# Side-chain swaps in a minibinder against a Paenibacillus response regulator

A surface that mixes exposed hydrophobic groups, charges and open backbone poses a chemical problem: a binder must cover the greasy parts without leaving polar groups buried and unpaired. The site studied here, on a LytTR/AlgR-family response regulator from Paenibacillus, was of this kind. Helical Tyr90 and Phe93 lay near a loop running from Leu96 to Phe98 and a strand bearing Arg99, Phe100 and Arg102, with Lys86 and Lys109 adding positive charge. All structures and outcomes were computed, and none of the statements about binding was checked by experiment.

Target sequence: MNVAICDDDINVANLIDDILSNMCVMEFSSDVFLSGGDLLRCLQSGSHYNIYLLDIEMPGQNGIEIASVIREQDRDAIIIFITDHKEYVYEVFEVLPFRFLRKPVTAQKLSRILLDAAAHIQVSKRLFFLPFPPSARSTLKCP

Starting binder sequence: QRRRSARNAAEVDRLRRELERSLGPDAPEIIRAVEPFAGVEEISADYGVILLQDLFEDLDKKEIALIRRFAEALQAQ

Predicted starting complex, target first:
């Protein structure tokens, strides 16, 4: 699983990276971006991630703006916002995050959300790799 | 349909009041958060509740059930 970590606080980014490295049940490969601009430049070069861990409040471009760019490229991307603030729940209409993680980040909270994200990706991959076209897979997903 | 809509409006009001009693100081914030996602048909009540649980970490099982019922009642309008 490829994970992008985007947070301007190096201590938070390193904590998240350490938690990912210590998860025994899943292997995650992560890249750390200390600004939204760095992440966006990486995406423009053709890089792709399964999971995006985005801080919302960053100088320059906030995480919701970055999520909007990600959604333009990948409607199925797993976006997880990491935030101190409850009020961002009102701003999710266009980006539809997979989850929020309320700071402070702990191994228990992050591990639970990442396992849920990995399970969601595996279900989507099975539907995607069926011998039927995508429209038929949409029908199968709707019981 | 108009009869169902009137019952539903009363159920929404009842659930709002019950949430206000149960959730204490977080009630206005949670009620306000539910209304936008309940107004978007692509967003299920289950998804909205998951996001609220992520952000409001002290919600118990009864509070979560009330929030879900409130969201469902709003979506039925």
């Amino acid at each position: 699983m490829n994970v992008a970590i985007c947070d301007d606080d190096i201590n938070v980014a390193n904590l998240i990276d350490d938690i990912l490295s210590n998860m025994c049940v899943m292997e995650f490969s992560s890249d750390v971006f200390l600004s939204g601009g760095d992440l966006l430049r990486c995406l423009q070069s053709g890089s792709h991630y399964n999971i995006y861990l985005l801080d919302i409040e960053m100088p320059g471009q906030n995480g919701i703006e970055i999520a909007s760019v990600i959604r333009e490229q990948d409607r199925d991307a797993i976006i997880i916002f990491i935030t101190d603030h409850k009020e961002y729940v009102y701003e999710v209409f266009e980006v539809l995050p997979f989850r929020f993680l309320r700071k402070p980040v702990t191994a228990q909270k992050l591990s639970r959300i990442l396992l849920d994200a990995a399970a969601h990706i595996q279900v989507s991959k099975r539907l995607f790799f069926l011998p039927f076209p995508p429209s038929a897979r949409s029908t199968l997903k709707c019981p | 349909q108009r009869r169902r809509s009137a019952r539903n409006a009363a159920e929404v009001d009842r659930l709002r009041r019950e949430l206000e009693r149960s959730l204490g100081p977080d009630a206005p914030e949670i009620i306000r958060a539910v209304e936008p996602f309940a107004g978007v048909e692509e967003i299920s009540a289950d998804y909205g509740v998951i996001l609220l649980q992520d952000l409001f970490e002290d919600l118990d099982k009864k509070e979560i059930a009330l929030i879900r019922r409130f969201a469902e009642a709003l979506q039925a309008q």

In the 77-residue starting binder, helix 2 faced the target's Lys86, Val89 and Tyr90, while helix 3 lay along the target from Leu96 to Arg102. The binder's Asp26, Asp54 and Glu57 formed salt bridges with the target's Lys86, Arg99 and Lys109, respectively. Each mutant was built on, and compared with, the best design so far, called the template. All swaps were in the binder.

## Helix 2 and the contacts with the target's loop and strand

The first mutant, Glu29→His, replaced a helix 2 residue that rested against the target's Lys86. Predicted binding was unchanged. His29 instead met the target's Tyr90 and hydrogen-bonded to it, so one peripheral contact apparently compensated for another. The swap was not kept.

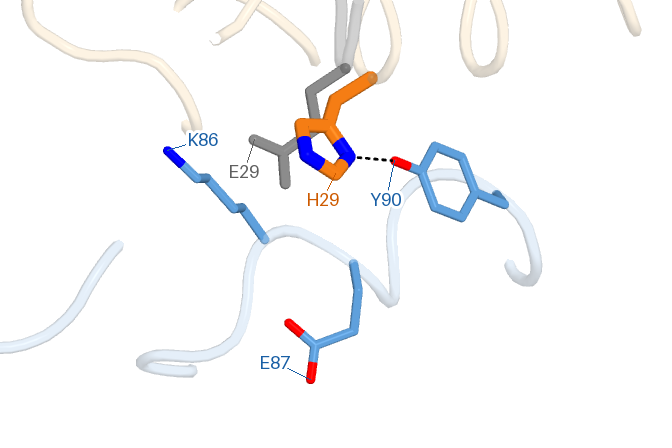
Glu29→His near the target's Lys86, Glu87 and Tyr90, with the old side chain in gray, the new one in orange and target residues in blue. Throughout, dashed lines are the polar contacts of just the one model drawn; the text counts only contacts that most of the models share.

Tyr47→Val + Asp54→Tyr altered helix 3. Tyr47 had covered the target's Leu96 and Pro97 and hydrogen-bonded to the Pro97 backbone, while Asp54 had paired with the target's Arg99 and hydrogen-bonded to the backbone of Phe100. Predicted affinity was far lower, and no reliable binding mode emerged. Valine has no side-chain donor and tyrosine no negative charge, so either swap could have removed an anchor.

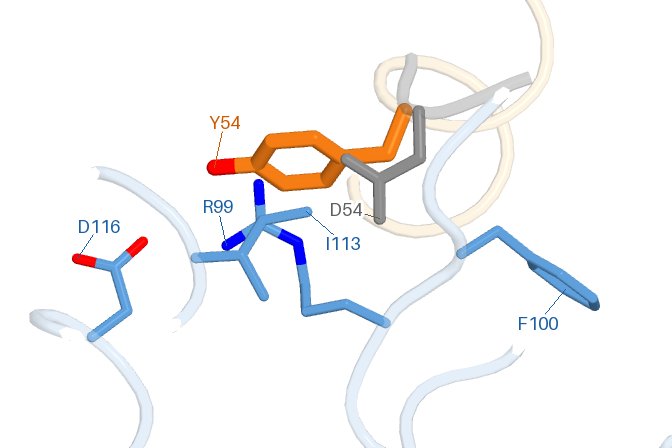
Asp54→Tyr laid onto the template's pose, with the target's Arg99, Phe100, Ile113 and Asp116.

In Arg32→His + Tyr47→Pro, the helix 2 arginine that leaned on the target's Tyr90 was exchanged along with the tyrosine over Leu96 and Pro97. The pair was predicted to impair binding severely, and the binder could not be placed with confidence. Proline offers no hydrogen-bond donor and can distort a helix, which made it the likelier cause, although it was not tested alone.

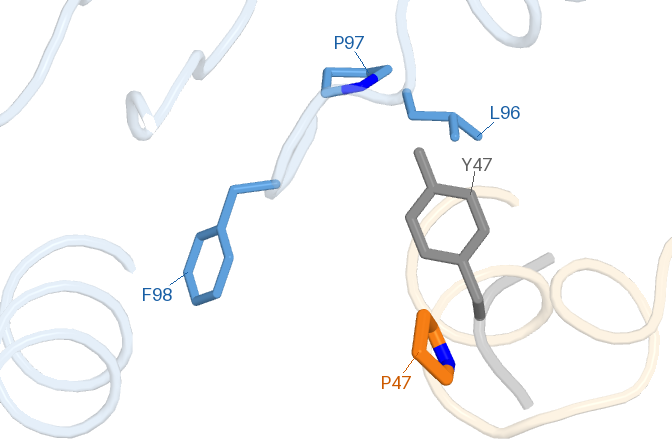
Tyr47→Pro beside the target's Leu96, Pro97 and Phe98.

Arg32→Met + Glu57→Met removed charges from both sides of the interface. Arg32 had touched the target's Tyr90, and Glu57, in the loop after helix 3, had lain against the target's Arg102 and paired with Lys109. This mutant was expected to be a weaker binder. Met32 only grazed Tyr90, and Met57 reached Lys109 but could not neutralize it. Losing that ion pair was a plausible cost, even though the binder's Glu29 gained one with the target's Lys86.

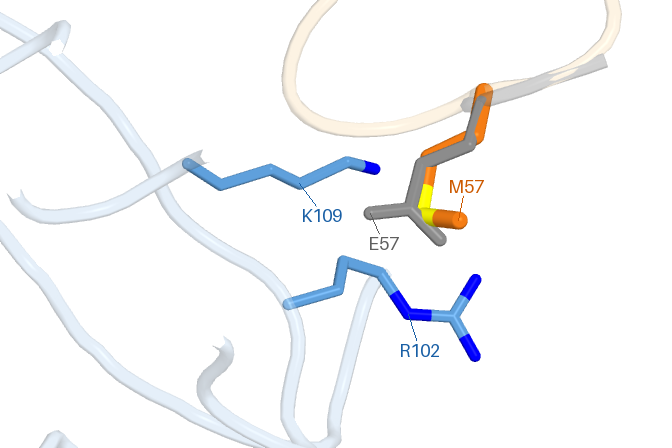
Glu57→Met with the target's Arg102 and Lys109.

Tyr47→Val + Glu57→Leu put aliphatic groups in place of the binder's partners for the target's Pro97 backbone and Lys109. Predicted binding was greatly reduced, leaving no trustworthy pose. All the mutants that had lost their pose so far had also lost Tyr47, which suggested a role for that position, though a second swap always accompanied it.

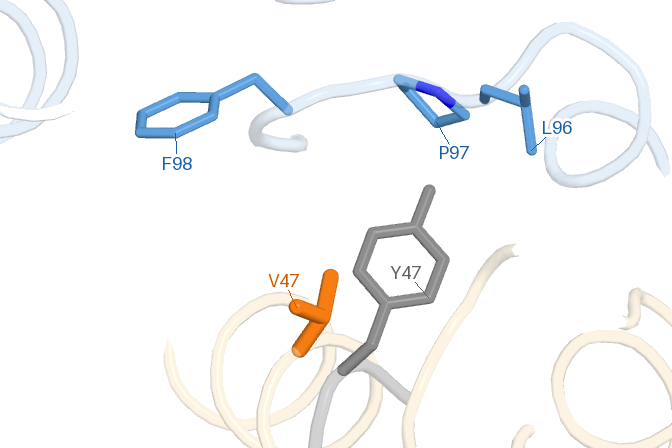
Tyr47→Val next to the target's Leu96, Pro97 and Phe98.

## The C terminus and the inner face of helix 3

Gln77→Asn shortened the binder's last residue, which had no lasting contact with the target. Predicted affinity stayed about level. Asn77 was equally detached. A salt bridge appeared between the binder's Glu29 and the target's Lys86, but a swap so far from the site did not readily explain it. The starting design remained the template.

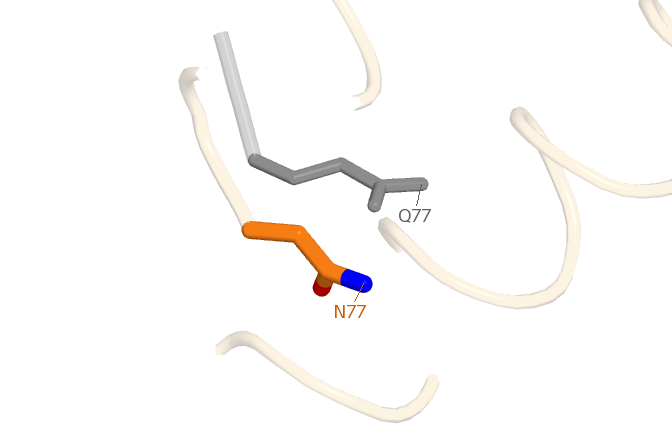
Gln77→Asn, with no target residue close enough to be drawn.

Leu55→Pro changed a residue at the end of helix 3 that nestled among the target's Lys86, Val89 and Phe100, its own backbone hydrogen-bonded to Arg102. This single swap was predicted to impair binding drastically, and the complex had no dependable arrangement. Proline probably both underfilled the hydrophobic space and bent the backbone away from the geometry needed to meet the strand.

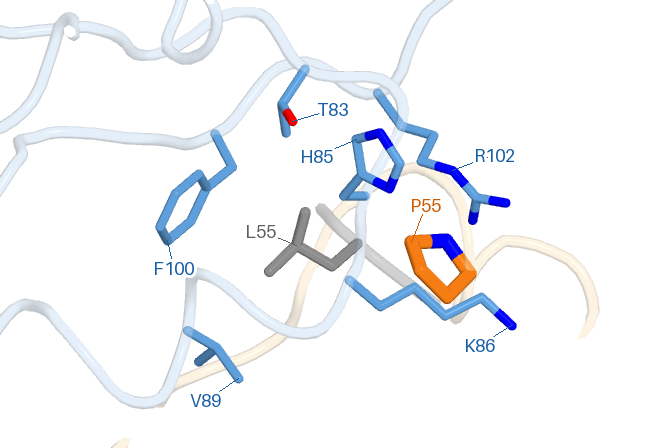
Leu55→Pro laid onto the template's pose, with the target's Thr83, His85, Lys86, Val89, Phe100 and Arg102.

Arg32→Tyr + Leu51→Trp introduced aromatic rings where Arg32 had met the target's Tyr90 and Leu51 had sat against Arg99 and Phe100. Predicted affinity was lower. Tyr32 still touched Tyr90, while Trp51 spread over the target's Phe93, Leu96, Pro97 and Phe100 and hydrogen-bonded to the backbone of Pro97 and Phe98. The binder's Tyr47, however, lost its packing against Leu96 and Pro97. The bulky indole may have crowded its neighbor, though Tyr32 could also have contributed.

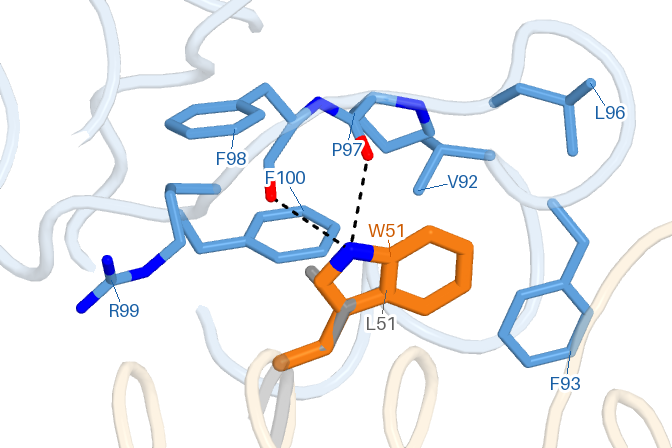
Leu51→Trp among the target's Val92, Phe93 and Leu96 through Phe100.

## Helix 2 against the target's aromatic patch

Arg32→Lys + Pro36→Gly changed the residue resting on the target's Tyr90 and a helix 2 proline that just brushed Phe93. Predicted binding was improved, and this mutant became the template. The contacts did not explain the gain: Lys32 had no steady partner, Gly36 only skimmed Tyr90 and Phe93, and the binder's Tyr47 no longer lay against Pro97. Removing a proline might have let helix 2 settle differently, but the swaps were not separated.

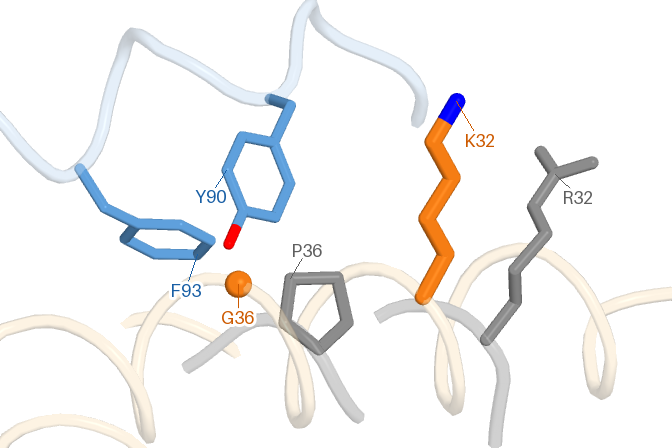
Arg32→Lys + Pro36→Gly opposite the target's Tyr90 and Phe93.

Ala33→Gln lengthened a helix 2 side chain that, in the new template, touched the target's Phe93. The result was expected to be a stronger binder and was carried forward. Gln33 kept the Phe93 contact and added a hydrogen bond to the backbone of the target's Lys86. The binder's Glu29 also gained contacts with Glu87 and the Tyr88 backbone, and Leu55 with Lys86. The benefit may therefore have come from a reseating of this edge rather than from the amide alone.

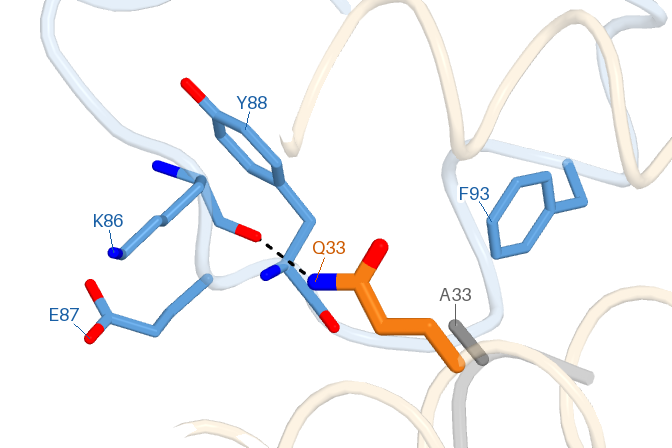
Ala33→Gln with the target's Lys86, Glu87, Tyr88 and Phe93.

## Charged positions in helices 2 and 3

Glu29→Ile + Asp54→Arg replaced a pair of acids. Glu29 had touched the target's Glu87 and hydrogen-bonded to the Tyr88 backbone, and Asp54 had engaged Arg99 and the Phe100 backbone. Predicted affinity fell sharply. The binder shifted, Ile29 lay against Lys86 and Glu87, and the binder's Leu55 lost touch with Lys86. Arg54 still contacted Phe100, but without the hydrogen bond and with its positive charge close to Arg99. Repulsion in place of a salt bridge was the most likely cause, though Ile29 was not ruled out.

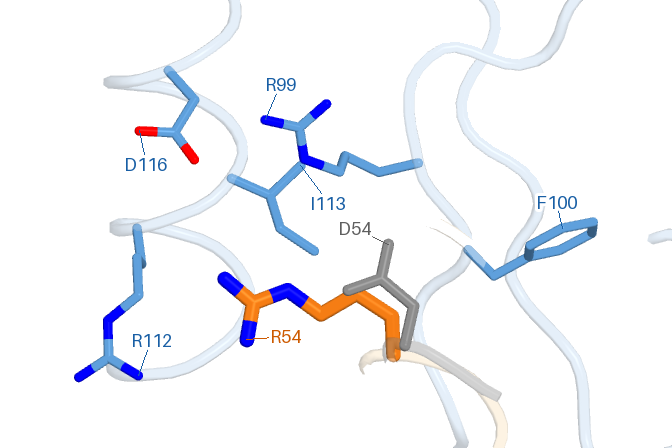
Asp54→Arg with the target's Arg99, Phe100, Arg112, Ile113 and Asp116.

Glu29→Arg + Ile50→Val reversed the charge beside the target's Glu87 and trimmed a helix 3 residue lying on Arg99. There was no appreciable change in predicted binding, and neither swap was kept. Arg29 formed a salt bridge with Glu87 but lacked the bond to the Tyr88 backbone, and Val50 still reached Arg99. The binder's Gln33 moved its hydrogen bond from the target's Lys86 backbone to that of Tyr88. This edge seemed to accept several roughly equivalent polar arrangements.

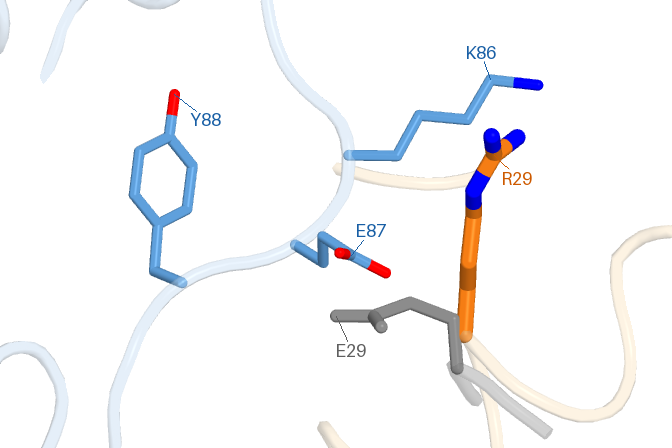
Glu29→Arg near the target's Lys86, Glu87 and Tyr88.

## Helix 3 and its flanking loops

Phe56→Tyr added a hydroxyl to a loop residue that lay against the target's Lys86. Predicted affinity was essentially the same, so the template stood. Tyr56 made no persistent contact, and the binder's Glu29 lost its bond to the target's Tyr88 backbone, suggesting that neither interaction contributed much.

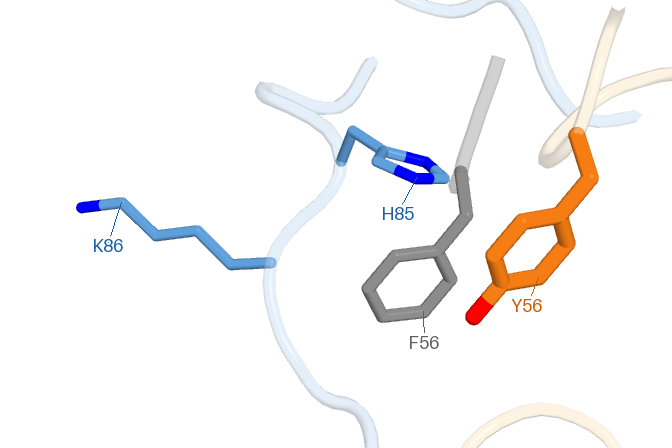
Phe56→Tyr beside the target's His85 and Lys86.

Ile43→Lys + Leu55→Ile altered a loop residue covering the target's Phe93 and Leu96, and the leucine then contacting Lys86, Tyr88 and Phe100. Together they were predicted to impair binding. Lys43 still lay on Phe93 and Leu96, and Ile55 touched Lys86, Val89 and Phe100 while keeping the backbone bond to Arg102. The binder's Gln33, Val40 and Glu42 lost their packing against the target's Phe93, Glu94 and Leu96, respectively, although Lys32 and Gln33 picked up Tyr90 and Val89. A charge on the hydrophobic patch, or a β-branched residue in helix 3, could have disturbed the fit.

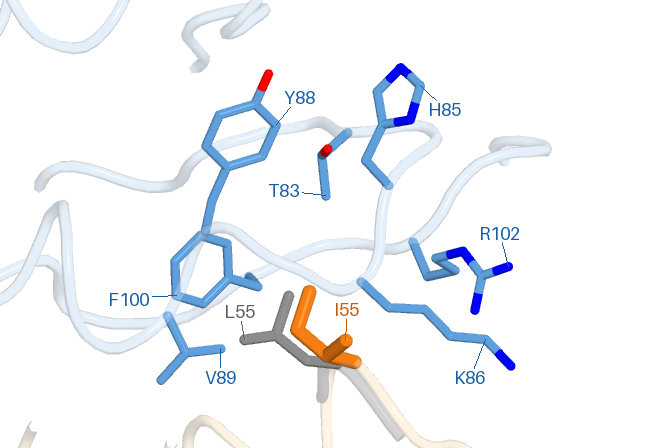
Leu55→Ile among the target's Thr83, His85, Lys86, Tyr88, Val89, Phe100 and Arg102.

Tyr47→His + Phe56→His placed imidazoles where Tyr47 had hydrogen-bonded to the target's Pro97 backbone and Phe56 had rested on Lys86. Predicted affinity was higher, and the mutant became the template. His47 bonded to the backbone of both Pro97 and Phe98, while His56 preserved the Lys86 contact. The binder's Glu29 regained Lys86 and moved its backbone partner from Tyr88 to Glu87. A compact polar ring may suit the exposed backbone of the Pro97 loop, although the gain belonged to the pair.

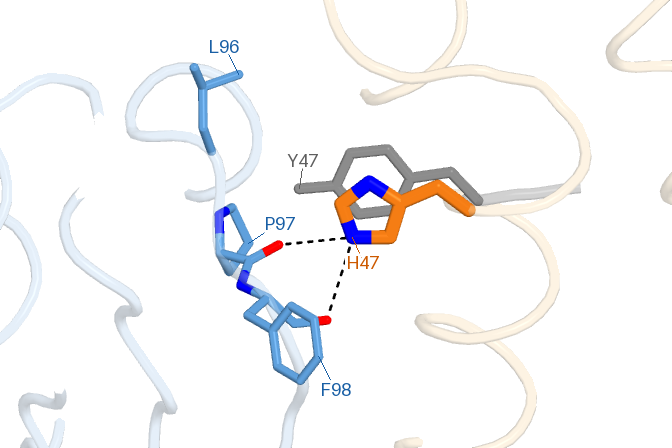
Tyr47→His at the target's Leu96, Pro97 and Phe98.

## Contacts around the target's Phe93 and Pro97

Gln33→Gly deleted a side chain that touched the target's Tyr90 and Phe93 and hydrogen-bonded to the Lys86 backbone. Predicted binding was about unchanged, and Gln33 was retained. Gly33 hardly reached Phe93, but the binder's Glu29 no longer sat close to the like-charged Glu87 of the target. That relief may have offset the lost contacts. Despite its earlier advantage over alanine, glutamine was dispensable in this template.

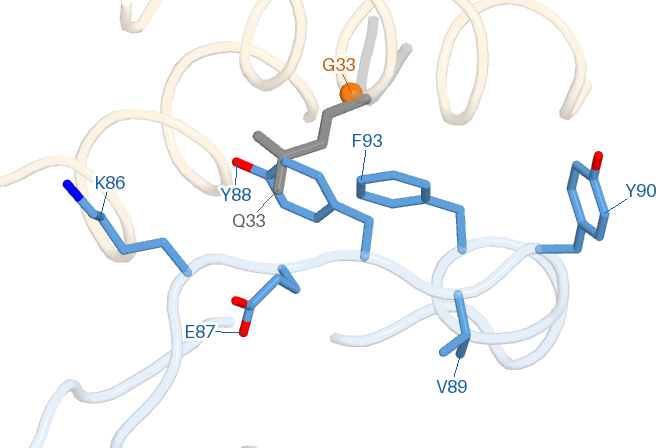
Gln33→Gly with the target's Lys86 through Tyr90 and Phe93.

Phe37→Leu + His47→Leu replaced a helix 2 ring lying on the target's Phe93 and the histidine bonded to the Pro97 and Phe98 backbone. This mutant was expected to be a weaker binder and was not adopted. Leu37 maintained contact with Phe93, whereas Leu47 made only a glancing contact with Phe98. The missing hydrogen bonds were the likelier cause, consistent with the valine and proline mutants at position 47, but the loss of the aromatic ring at 37 may also have mattered.

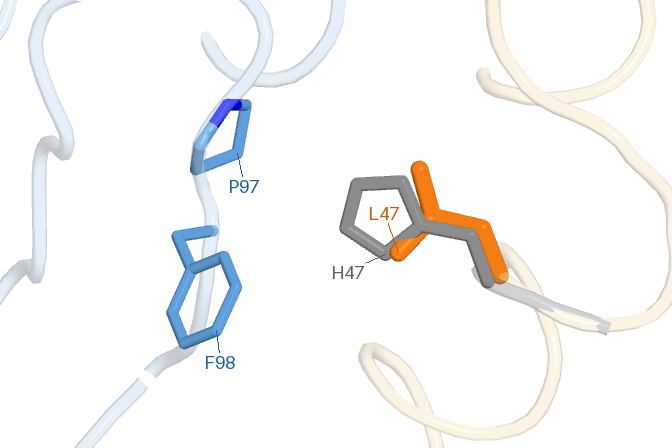
His47→Leu near the target's Pro97 and Phe98.

## The complete interface

The best design overall carried Arg32→Lys + Ala33→Gln + Pro36→Gly + Tyr47→His + Phe56→His. It had a confidently modelled interface and was expected to be a much stronger binder than the starting design.

Final binder sequence: QRRRSARNAAEVDRLRRELERSLGPDAPEIIKQVEGFAGVEEISADHGVILLQDLHEDLDKKEIALIRRFAEALQAQ

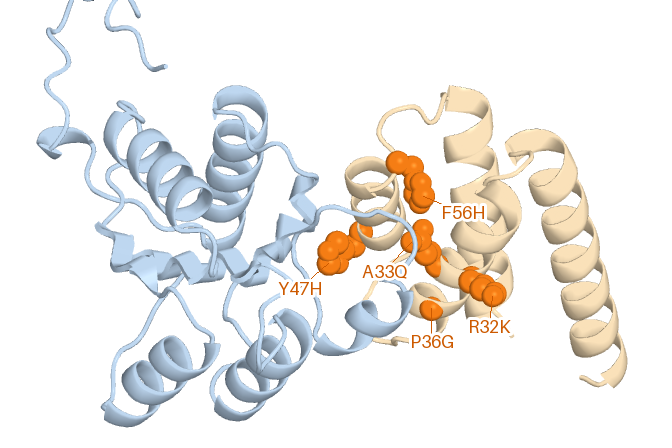
The final complex, with the target in pale blue, the binder in pale orange and the side chains that differ from the start as orange spheres.

The predictions favored a binder anchored through helix 3. This meant leucine at 55 against the target's Val89 and Phe100, an acid at 54 to meet Arg99 and the Phe100 backbone, a moderately sized hydrophobe at 51, and a hydrogen-bonding ring at 47 for the backbone around Pro97. Hydrophobic residues at 37 and 43 covered the target's Phe93 and Leu96, while acids at 26, 42 and 57 matched its Lys86, Arg75 and Lys109. Lys32 with Gly36 was preferred to the original pair, and positions 29, 33, 50 and 56 tolerated some variation.

The clearest thing to avoid was proline at 55. On evidence from paired swaps, the predictions also disfavored arginine or tyrosine at 54, nonpolar residues at 47 or 57, tryptophan at 51, and lysine at 43 combined with isoleucine at 55.